Engineer: A small alanine on a target helix, with a binder isoleucine and leucine against it, marks this site. The target is a GNAT family acetyltransferase from Pseudoalteromonadaceae, and the design is a 72-residue minibinder.

Target: MTLTTARLTLRLLNADDWPLFYTLHNDAEVIAKCFDKPSEAQLRAKFNERLKPWQPNSNSPLCLVIVETSTGKEVGVTGFTSSTVPDSQEVGYLLLPNFHGRGYATESLQAVLDYAKSEHAVREFKAVVTEGNIGSEKVLEKCGFQLVDRQLDAYAIGGVLYTDHHFHLSCTDHRA

Starting binder: LEELIRFIERNRDKRELARALREFLAEDPGNEEISRLYDYLSEARDRARREGDPVAYEVYKFLQDRLLQGVR

The two are predicted to dock like this:
Amino acid sequence: MTLTTARLTLRLLNADDWPLFYTLHNDAEVIAKCFDKPSEAQLRAKFNERLKPWQPNSNSPLCLVIVETSTGKEVGVTGFTSSTVPDSQEVGYLLLPNFHGRGYATESLQAVLDYAKSEHAVREFKAVVTEGNIGSEKVLEKCGFQLVDRQLDAYAIGGVLYTDHHFHLSCTDHRA
Amino acid sequence: LEELIRFIERNRDKRELARALREFLAEDPGNEEISRLYDYLSEARDRARREGDPVAYEVYKFLQDRLLQGVR
Repeated sequence: MTLTTARLTLRLLNADDWPLFYTLHNDAEVIAKCFDKPSEAQLRAKFNERLKPWQPNSNSPLCLVIVETSTGKEVGVTGFTSSTVPDSQEVGYLLLPNFHGRGYATESLQAVLDYAKSEHAVREFKAVVTEGNIGSEKVLEKCGFQLVDRQLDAYAIGGVLYTDHHFHLSCTDHRA
Repeated sequence: LEELIRFIERNRDKRELARALREFLAEDPGNEEISRLYDYLSEARDRARREGDPVAYEVYKFLQDRLLQGVR
């Protein structure tokens, strides 16, 4: 399974992508407003879960590697998993710092959303962003997400509690 | 691990469950134990959906997210 955009190719995660996956989850700039650095055991379990075959209508995570088509360079990962609400998907993405500020997060997320709507028949999407992560919020807003809730002291990063912003996208225009 | 699973089966208090999960992770479990717990939570989550129990569904997904650092 491969998705294409004007500048990007999105392909399934495979076993050879461990170095990319590790780097994305351990780079301080990438994860500063997302989560604490995971243990290697936690990260290995997360990676292995995302290597499992994904099927439409599955509750399993879908994880795609974002590749800059013109150079073959790996940009990051994007995808979705089940949310805390049945029949809703939660989107997520991590990009290497070298590729921030180029619109790649927005471009890749839109492709994932279009795929999920057409192939997976998903109409409800959620995202959770730490308050102050302006870049991620702009990406979500450009893709049509709306802020629907703020949860104070929701998640600890470096021993400090942060407010989480909850975003929602409903694709009612595509319903039969 | 079995003791944590039994605790999860009896409780819906996210604060107490988060504490129990932190204690589990503090013992530095291997990726196989983490994957086992994740798989249990997946089955429990699917059961909750089939039974029309959205509160239980949400609790199990909450735990899965924290177990693997969660999607943020």

What kind of evidence do we have?

Analyst: Every structure and outcome here is computed, and none is measured in an assay.

Engineer: How does the binder fare with D39G in helix 3 and Y57F in helix 4?

Analyst: The pair is predicted to be roughly neutral, so the start remains the running best. Binder Asp39 gives up a salt bridge to target Lys52 but also escapes the like charge of target Glu49, effects that may cancel. Phe57 rests on target Thr84, Val85 and Pro86, as the tyrosine does.

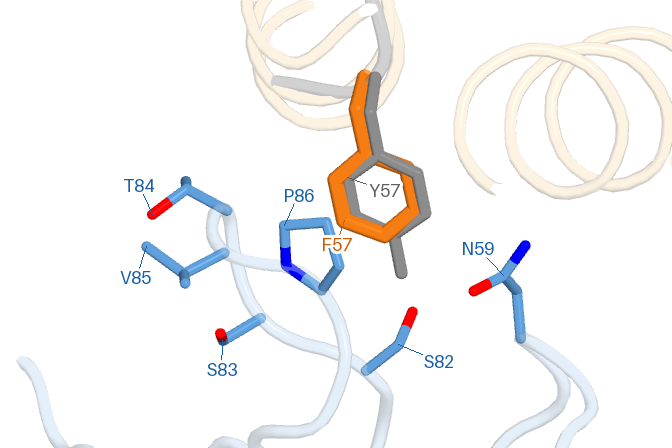
Y57F is shown with the old side chain in gray, the new one in orange, and target residues including Thr84, Val85 and Pro86 in blue. Throughout, dashed lines are the polar contacts of just the one model drawn; the text follows the consensus of the predictions, so the two can differ.

Engineer: What about Q69R, in the binder's C-terminal tail?

Analyst: Little change is expected, and it is not kept. The backbone of Gln69 hydrogen-bonds to target Tyr155, whereas arginine only grazes target Phe35, Asp36, Pro38 and Tyr155. New helix 3 contacts with target Asn59 and Ser83 may compensate.

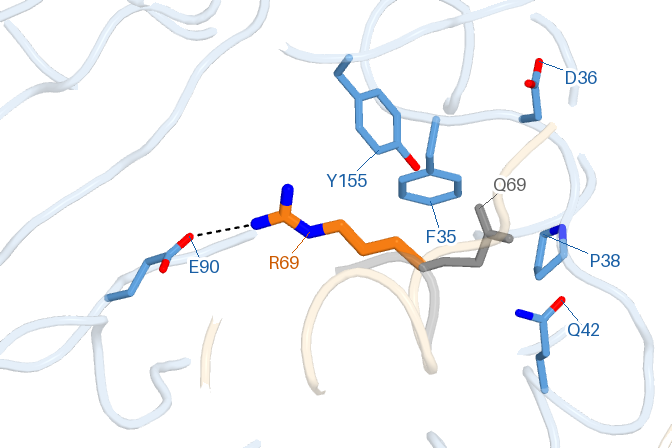
Q69R is shown with target Phe35, Asp36, Pro38 and Tyr155.

Engineer: And I34L in helix 3, together with Y57F?

Analyst: That is a large predicted loss. Binder Ile34 sits against target Ala41, Gln42 and Ala45, and the mutant cannot be placed reliably. Since Y57F is tolerated alongside D39G, suspicion falls on leucine's different branching, though neither mutation is isolated.

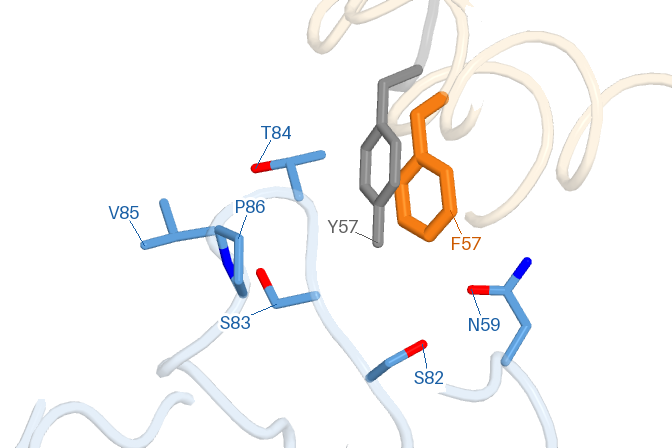
Y57F is shown with target Asn59 and Ser82 through Pro86.

Engineer: What happens with E58Y and L68P, both in helix 4?

Analyst: They are predicted to destabilize the complex severely, leaving its arrangement uncertain. In the running best, Glu58 lies on target Thr84, and Leu68 on target Ala45 and Lys46. Proline lacks an amide hydrogen and may distort the helix end, but the bulky tyrosine could contribute.

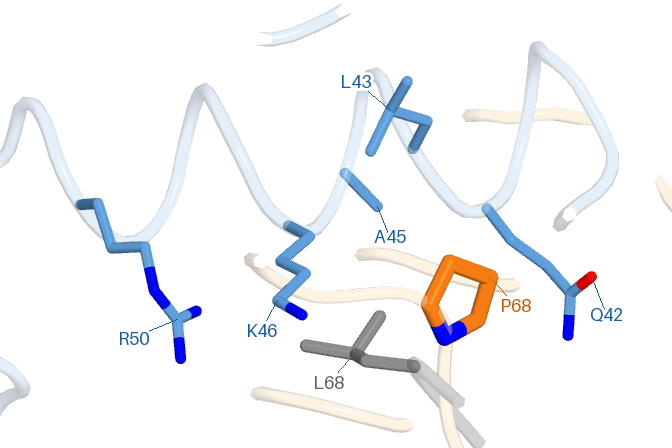
L68P, laid onto the earlier design's pose, is shown with target Gln42, Ala45 and Lys46.

Engineer: How about R72I, at the tip of the tail?

Analyst: It is expected to help, and becomes the running best. Arg72 contacts target Thr130 and Tyr155 and forms a salt bridge with Asp164. Isoleucine settles elsewhere, on target strand residues Val77, Thr78, Gly79 and Gly92, while the tail's backbone hydrogen-bonds to target Lys46 and Arg50. Glycines leave room for a nonpolar side chain, and covering that surface plausibly outweighs the lost charge pair.

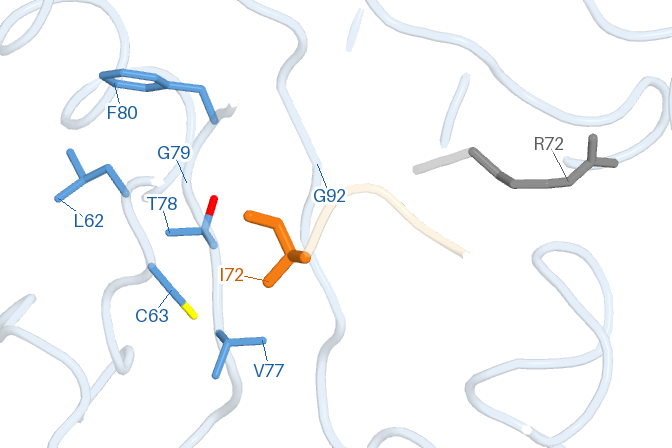
R72I, with the old binder laid onto the new pose, is shown with target Val77, Thr78, Gly79 and Gly92.

Engineer: What does N31V do, early in helix 3?

Analyst: It brings a predicted gain and is carried forward. Valine covers the same target residues as asparagine: Ala41, Arg44 and Ala45. A nonpolar side chain probably suits those alanine methyl groups better than an amide does. Binder Ile72 also picks up target Phe80.

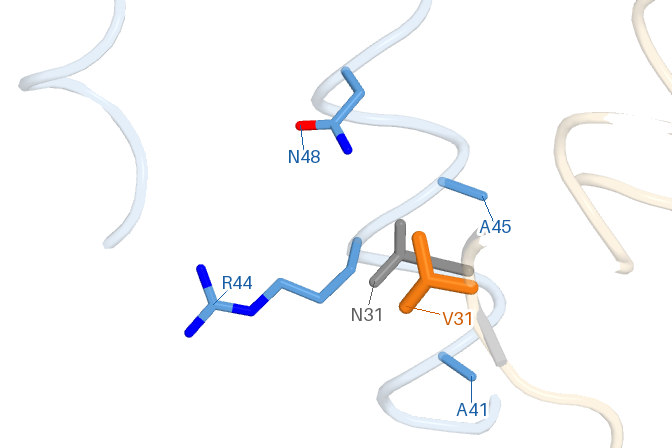
N31V is shown with target Ala41, Arg44, Ala45 and Asn48.

Engineer: And K61L, in helix 4?

Analyst: This mutant is expected to be a weaker binder. Leucine preserves the packing on target Ser83 and Thr84 but cannot make lysine's hydrogen bond to the backbone of target Ser82. That polar strand seems to reward a donor.

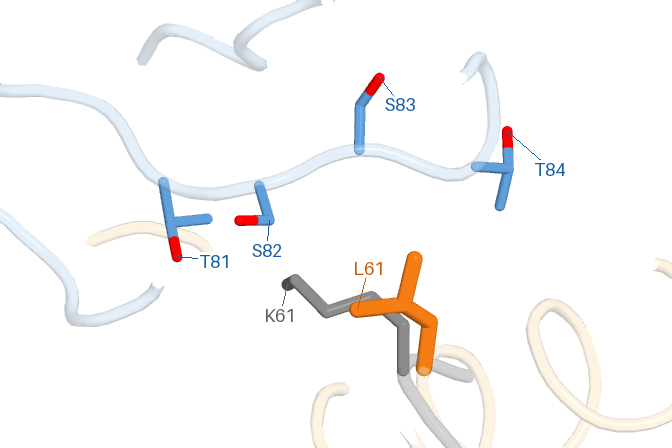
K61L is shown with target Thr81 through Thr84.

Engineer: What comes of I34E?

Analyst: It is expected to hurt badly, and no dependable bound arrangement emerges. Glutamate would put a charge where isoleucine covers target Ala41 and Ala45, probably at a steep cost in lost hydration. Taken with the I34L mutant, this suggests that both shape and nonpolar character matter.

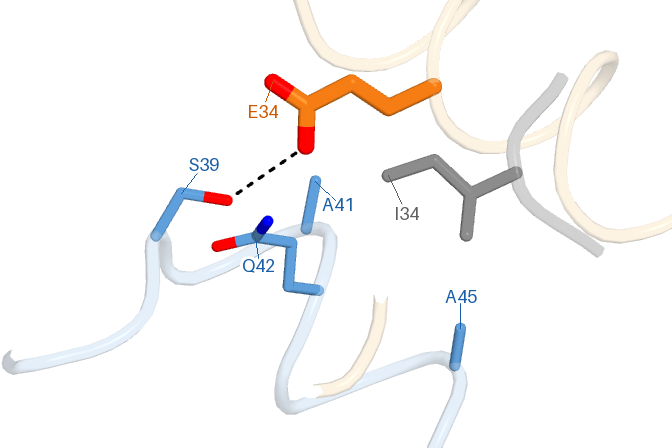
I34E is shown with target Ala41, Gln42 and Ala45.

Engineer: How do D53N, in the loop before helix 4, and L68W fare?

Analyst: Together they give a predicted loss. Binder position 53 makes no lasting target contact in either form. Tryptophan keeps leucine's target partners, Ala45, Lys46 and Glu49, but the tail loses packing on target Pro38, Phe80 and Thr81. The large ring may displace the tail, although D53N cannot be excluded.

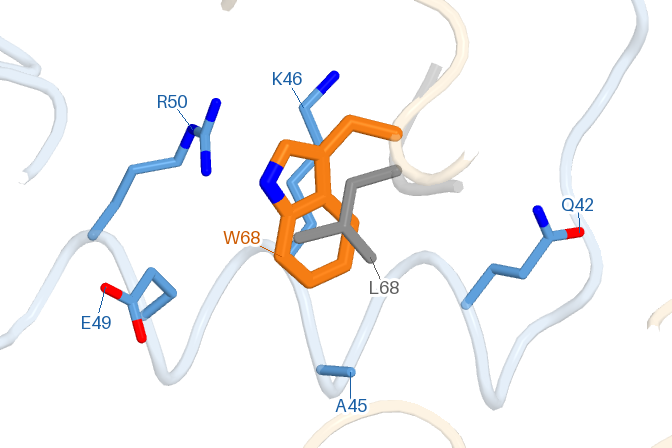
L68W is shown with target Ala45, Lys46 and Glu49.

Engineer: What about S35K, in helix 3?

Analyst: It is predicted to destabilize the complex. Serine only brushes target Ala45, while lysine brings a positive charge near target Lys52. The salt bridge from binder Asp39 to Lys52 disappears, so repulsion is a reasonable explanation.

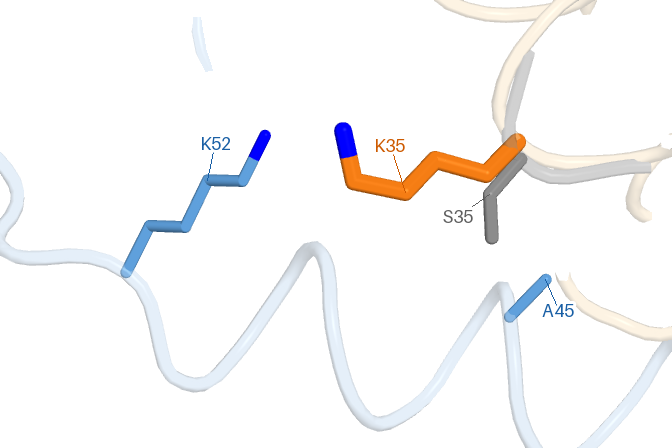
S35K is shown with target Ala45 and Lys52.

Engineer: And R15E, in helix 2?

Analyst: The prediction is essentially unchanged, and the running best stands. Neither side chain holds a contact with the target, which probably explains why reversing the charge is tolerated. The tail trades some packing, with binder Val71 replacing Ile72 on target Phe80.

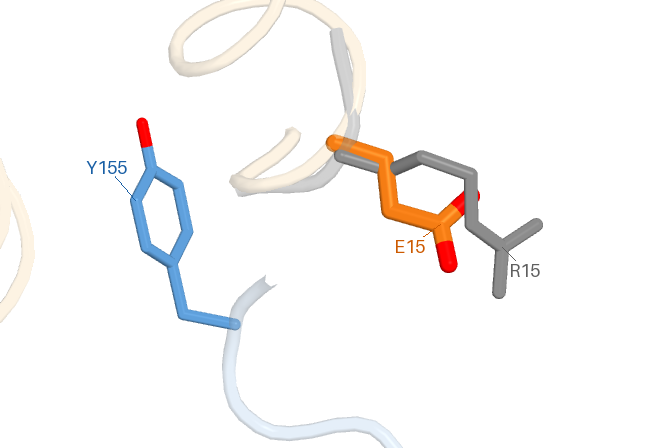
R15E is shown with target Tyr155.

Engineer: What does S35Y do?

Analyst: It is expected to hurt. Tyrosine reaches target Glu49, and binder Lys61 and Gln69 gain polar contacts with target Glu90 and Tyr155, so the contacts do not explain the loss. With lysine also disfavored, position 35 may simply need a small residue.

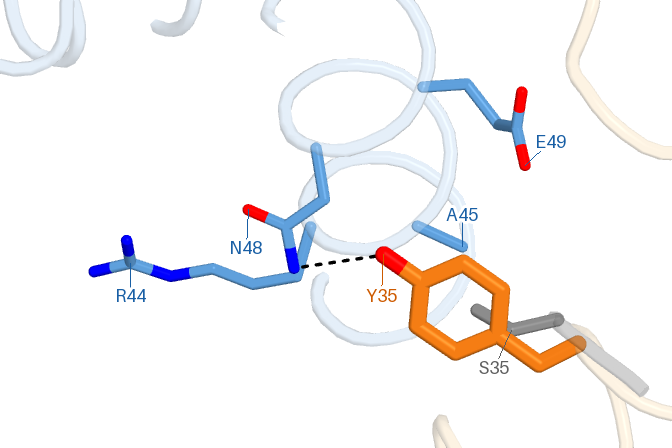
S35Y is shown with target Arg44, Ala45, Asn48 and Glu49.

Engineer: How about Y57F combined with E58D?

Analyst: This mutant is expected to be a stronger binder and becomes the running best. Without the hydroxyl, position 57 loses hydrogen bonds to target Ser82 and Ser83, and its ring shifts from target Thr84, Val85 and Pro86 to Asn59, Ser82, Ser83 and Thr84. Where Glu58 hardly reaches Thr84, Asp58 makes a backbone hydrogen bond to it and leans on Val85. Binder Pro54 also bonds to Thr84, and binder Arg45 to target Ser60. The smaller side chains may let helix 4 seat closer, but the credit belongs to the pair.

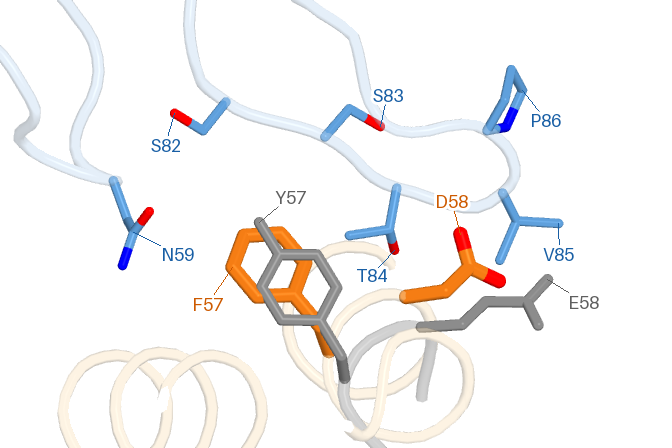
Y57F and E58D are shown with target Asn59 and Ser82 through Pro86.

Engineer: What happens with K61M and Q69R?

Analyst: The predicted loss is large. In the running best, Lys61 now forms a salt bridge with target Glu90, which methionine cannot do. Arg69 gains a bridge to target Asp164 but drops glutamine's contacts with target Asp36 and Pro38. Q69R alone is neutral in the starting design, which points toward K61M, though the tail now sits differently.

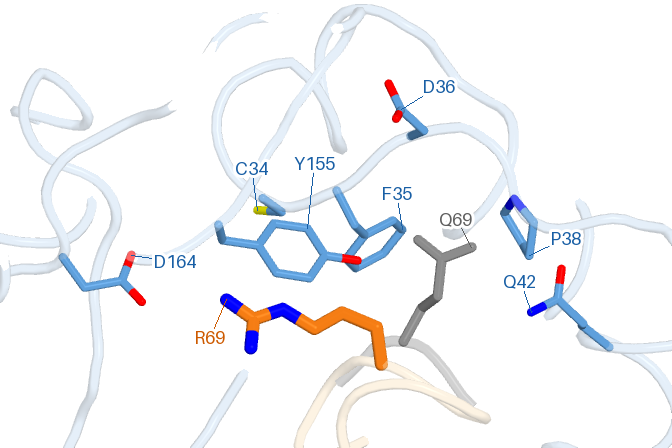
Q69R is shown with target Phe35, Asp36, Pro38, Tyr155 and Asp164.

Engineer: And F57E with D58E?

Analyst: They are predicted to destabilize the complex. Of phenylalanine's target partners, Glu57 retains only Thr84, and Glu58 merely skims that residue. Binder Pro54 loses its hold there too. Long, charged side chains seem a poor substitute for a ring beside a short aspartate.

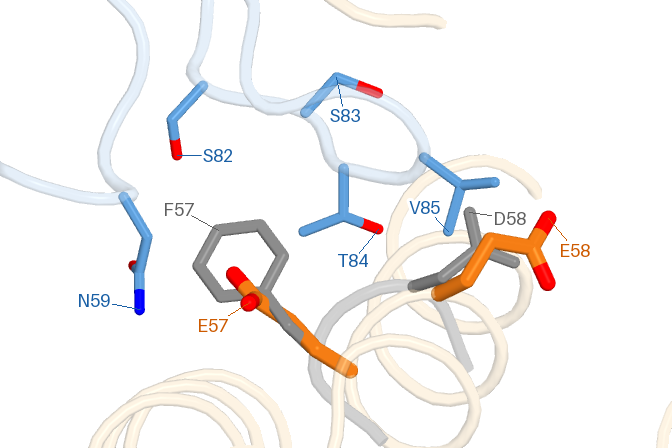
F57E and D58E are shown with target Asn59 and Ser82 through Val85.

Engineer: What about D46E in helix 3, with K61R?

Analyst: The mutant is expected to be a much weaker binder. Glu46 keeps the hydrogen bond to target Asn59, and Arg61 the bridge to target Glu90, but lysine's packing on target Ser82 and Ser83 goes. So do the links from binder Arg45, Arg49 and Pro54 to target Ser60, Asp87 and Thr84, respectively. Either longer side chain might push the surfaces apart despite conserving charge.

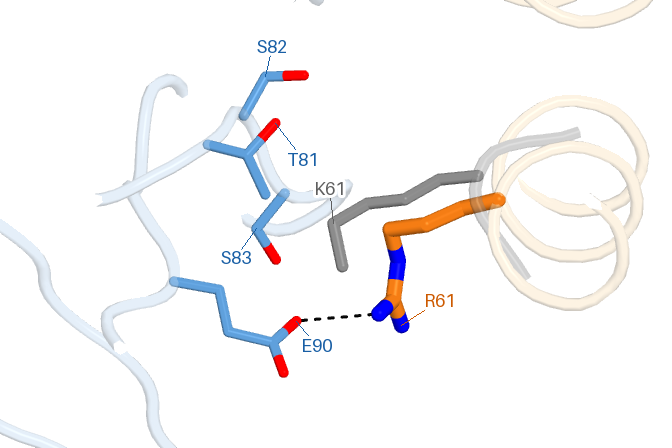
K61R is shown with target Thr81, Ser82, Ser83 and Glu90.

Engineer: How does D58Q fare?

Analyst: It is a predicted loss. Glutamine touches target Thr84 but lacks aspartate's backbone hydrogen bond there and its packing on target Val85. Binder Pro54 also loses its bond to Thr84. This fits a preference for a short side chain, although the charge changes as well.

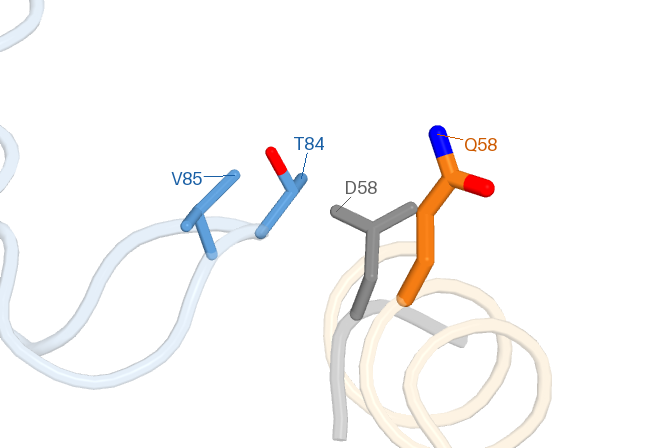
D58Q is shown with target Thr84 and Val85.

Engineer: Which design is best overall?

Analyst: The one carrying N31V, Y57F, E58D and R72I. It is expected to be a much stronger binder than the start, and its interface is modelled with confidence.

Its sequence is: LEELIRFIERNRDKRELARALREFLAEDPGVEEISRLYDYLSEARDRARREGDPVAFDVYKFLQDRLLQGVI

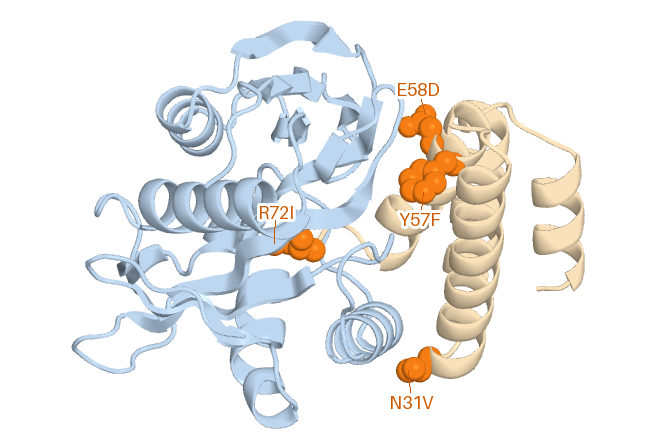
The whole complex is shown with the target in pale blue, the binder in pale orange, and side chains that differ from the start as orange spheres.

Engineer: So what does this target want from a binder?

Analyst: The predictions favor aliphatic side chains against the target helix around Ala41 and Ala45, supplied by binder Val31, Ile34 and Leu68. They also favor a nonpolar Ile72 on the target strands around Gly79 and Gly92. Along target Ser82 to Val85, they prefer binder Phe57 paired with a short Asp58, with Lys61 reaching target Glu90. Binder Arg45, Asp46 and Arg49 add polar links to target Asn59, Ser60 and Asp87.

They disfavor a negative charge at binder position 34, large residues at 35, leucine at 61 and glutamine at 58. Paired mutants also cast doubt on proline or tryptophan at 68, glutamate at 57 and methionine at 61. Even I34L, D46E and K61R appear in large predicted losses, so the predictions seem to favor matching a side chain's length and shape as well as its chemistry.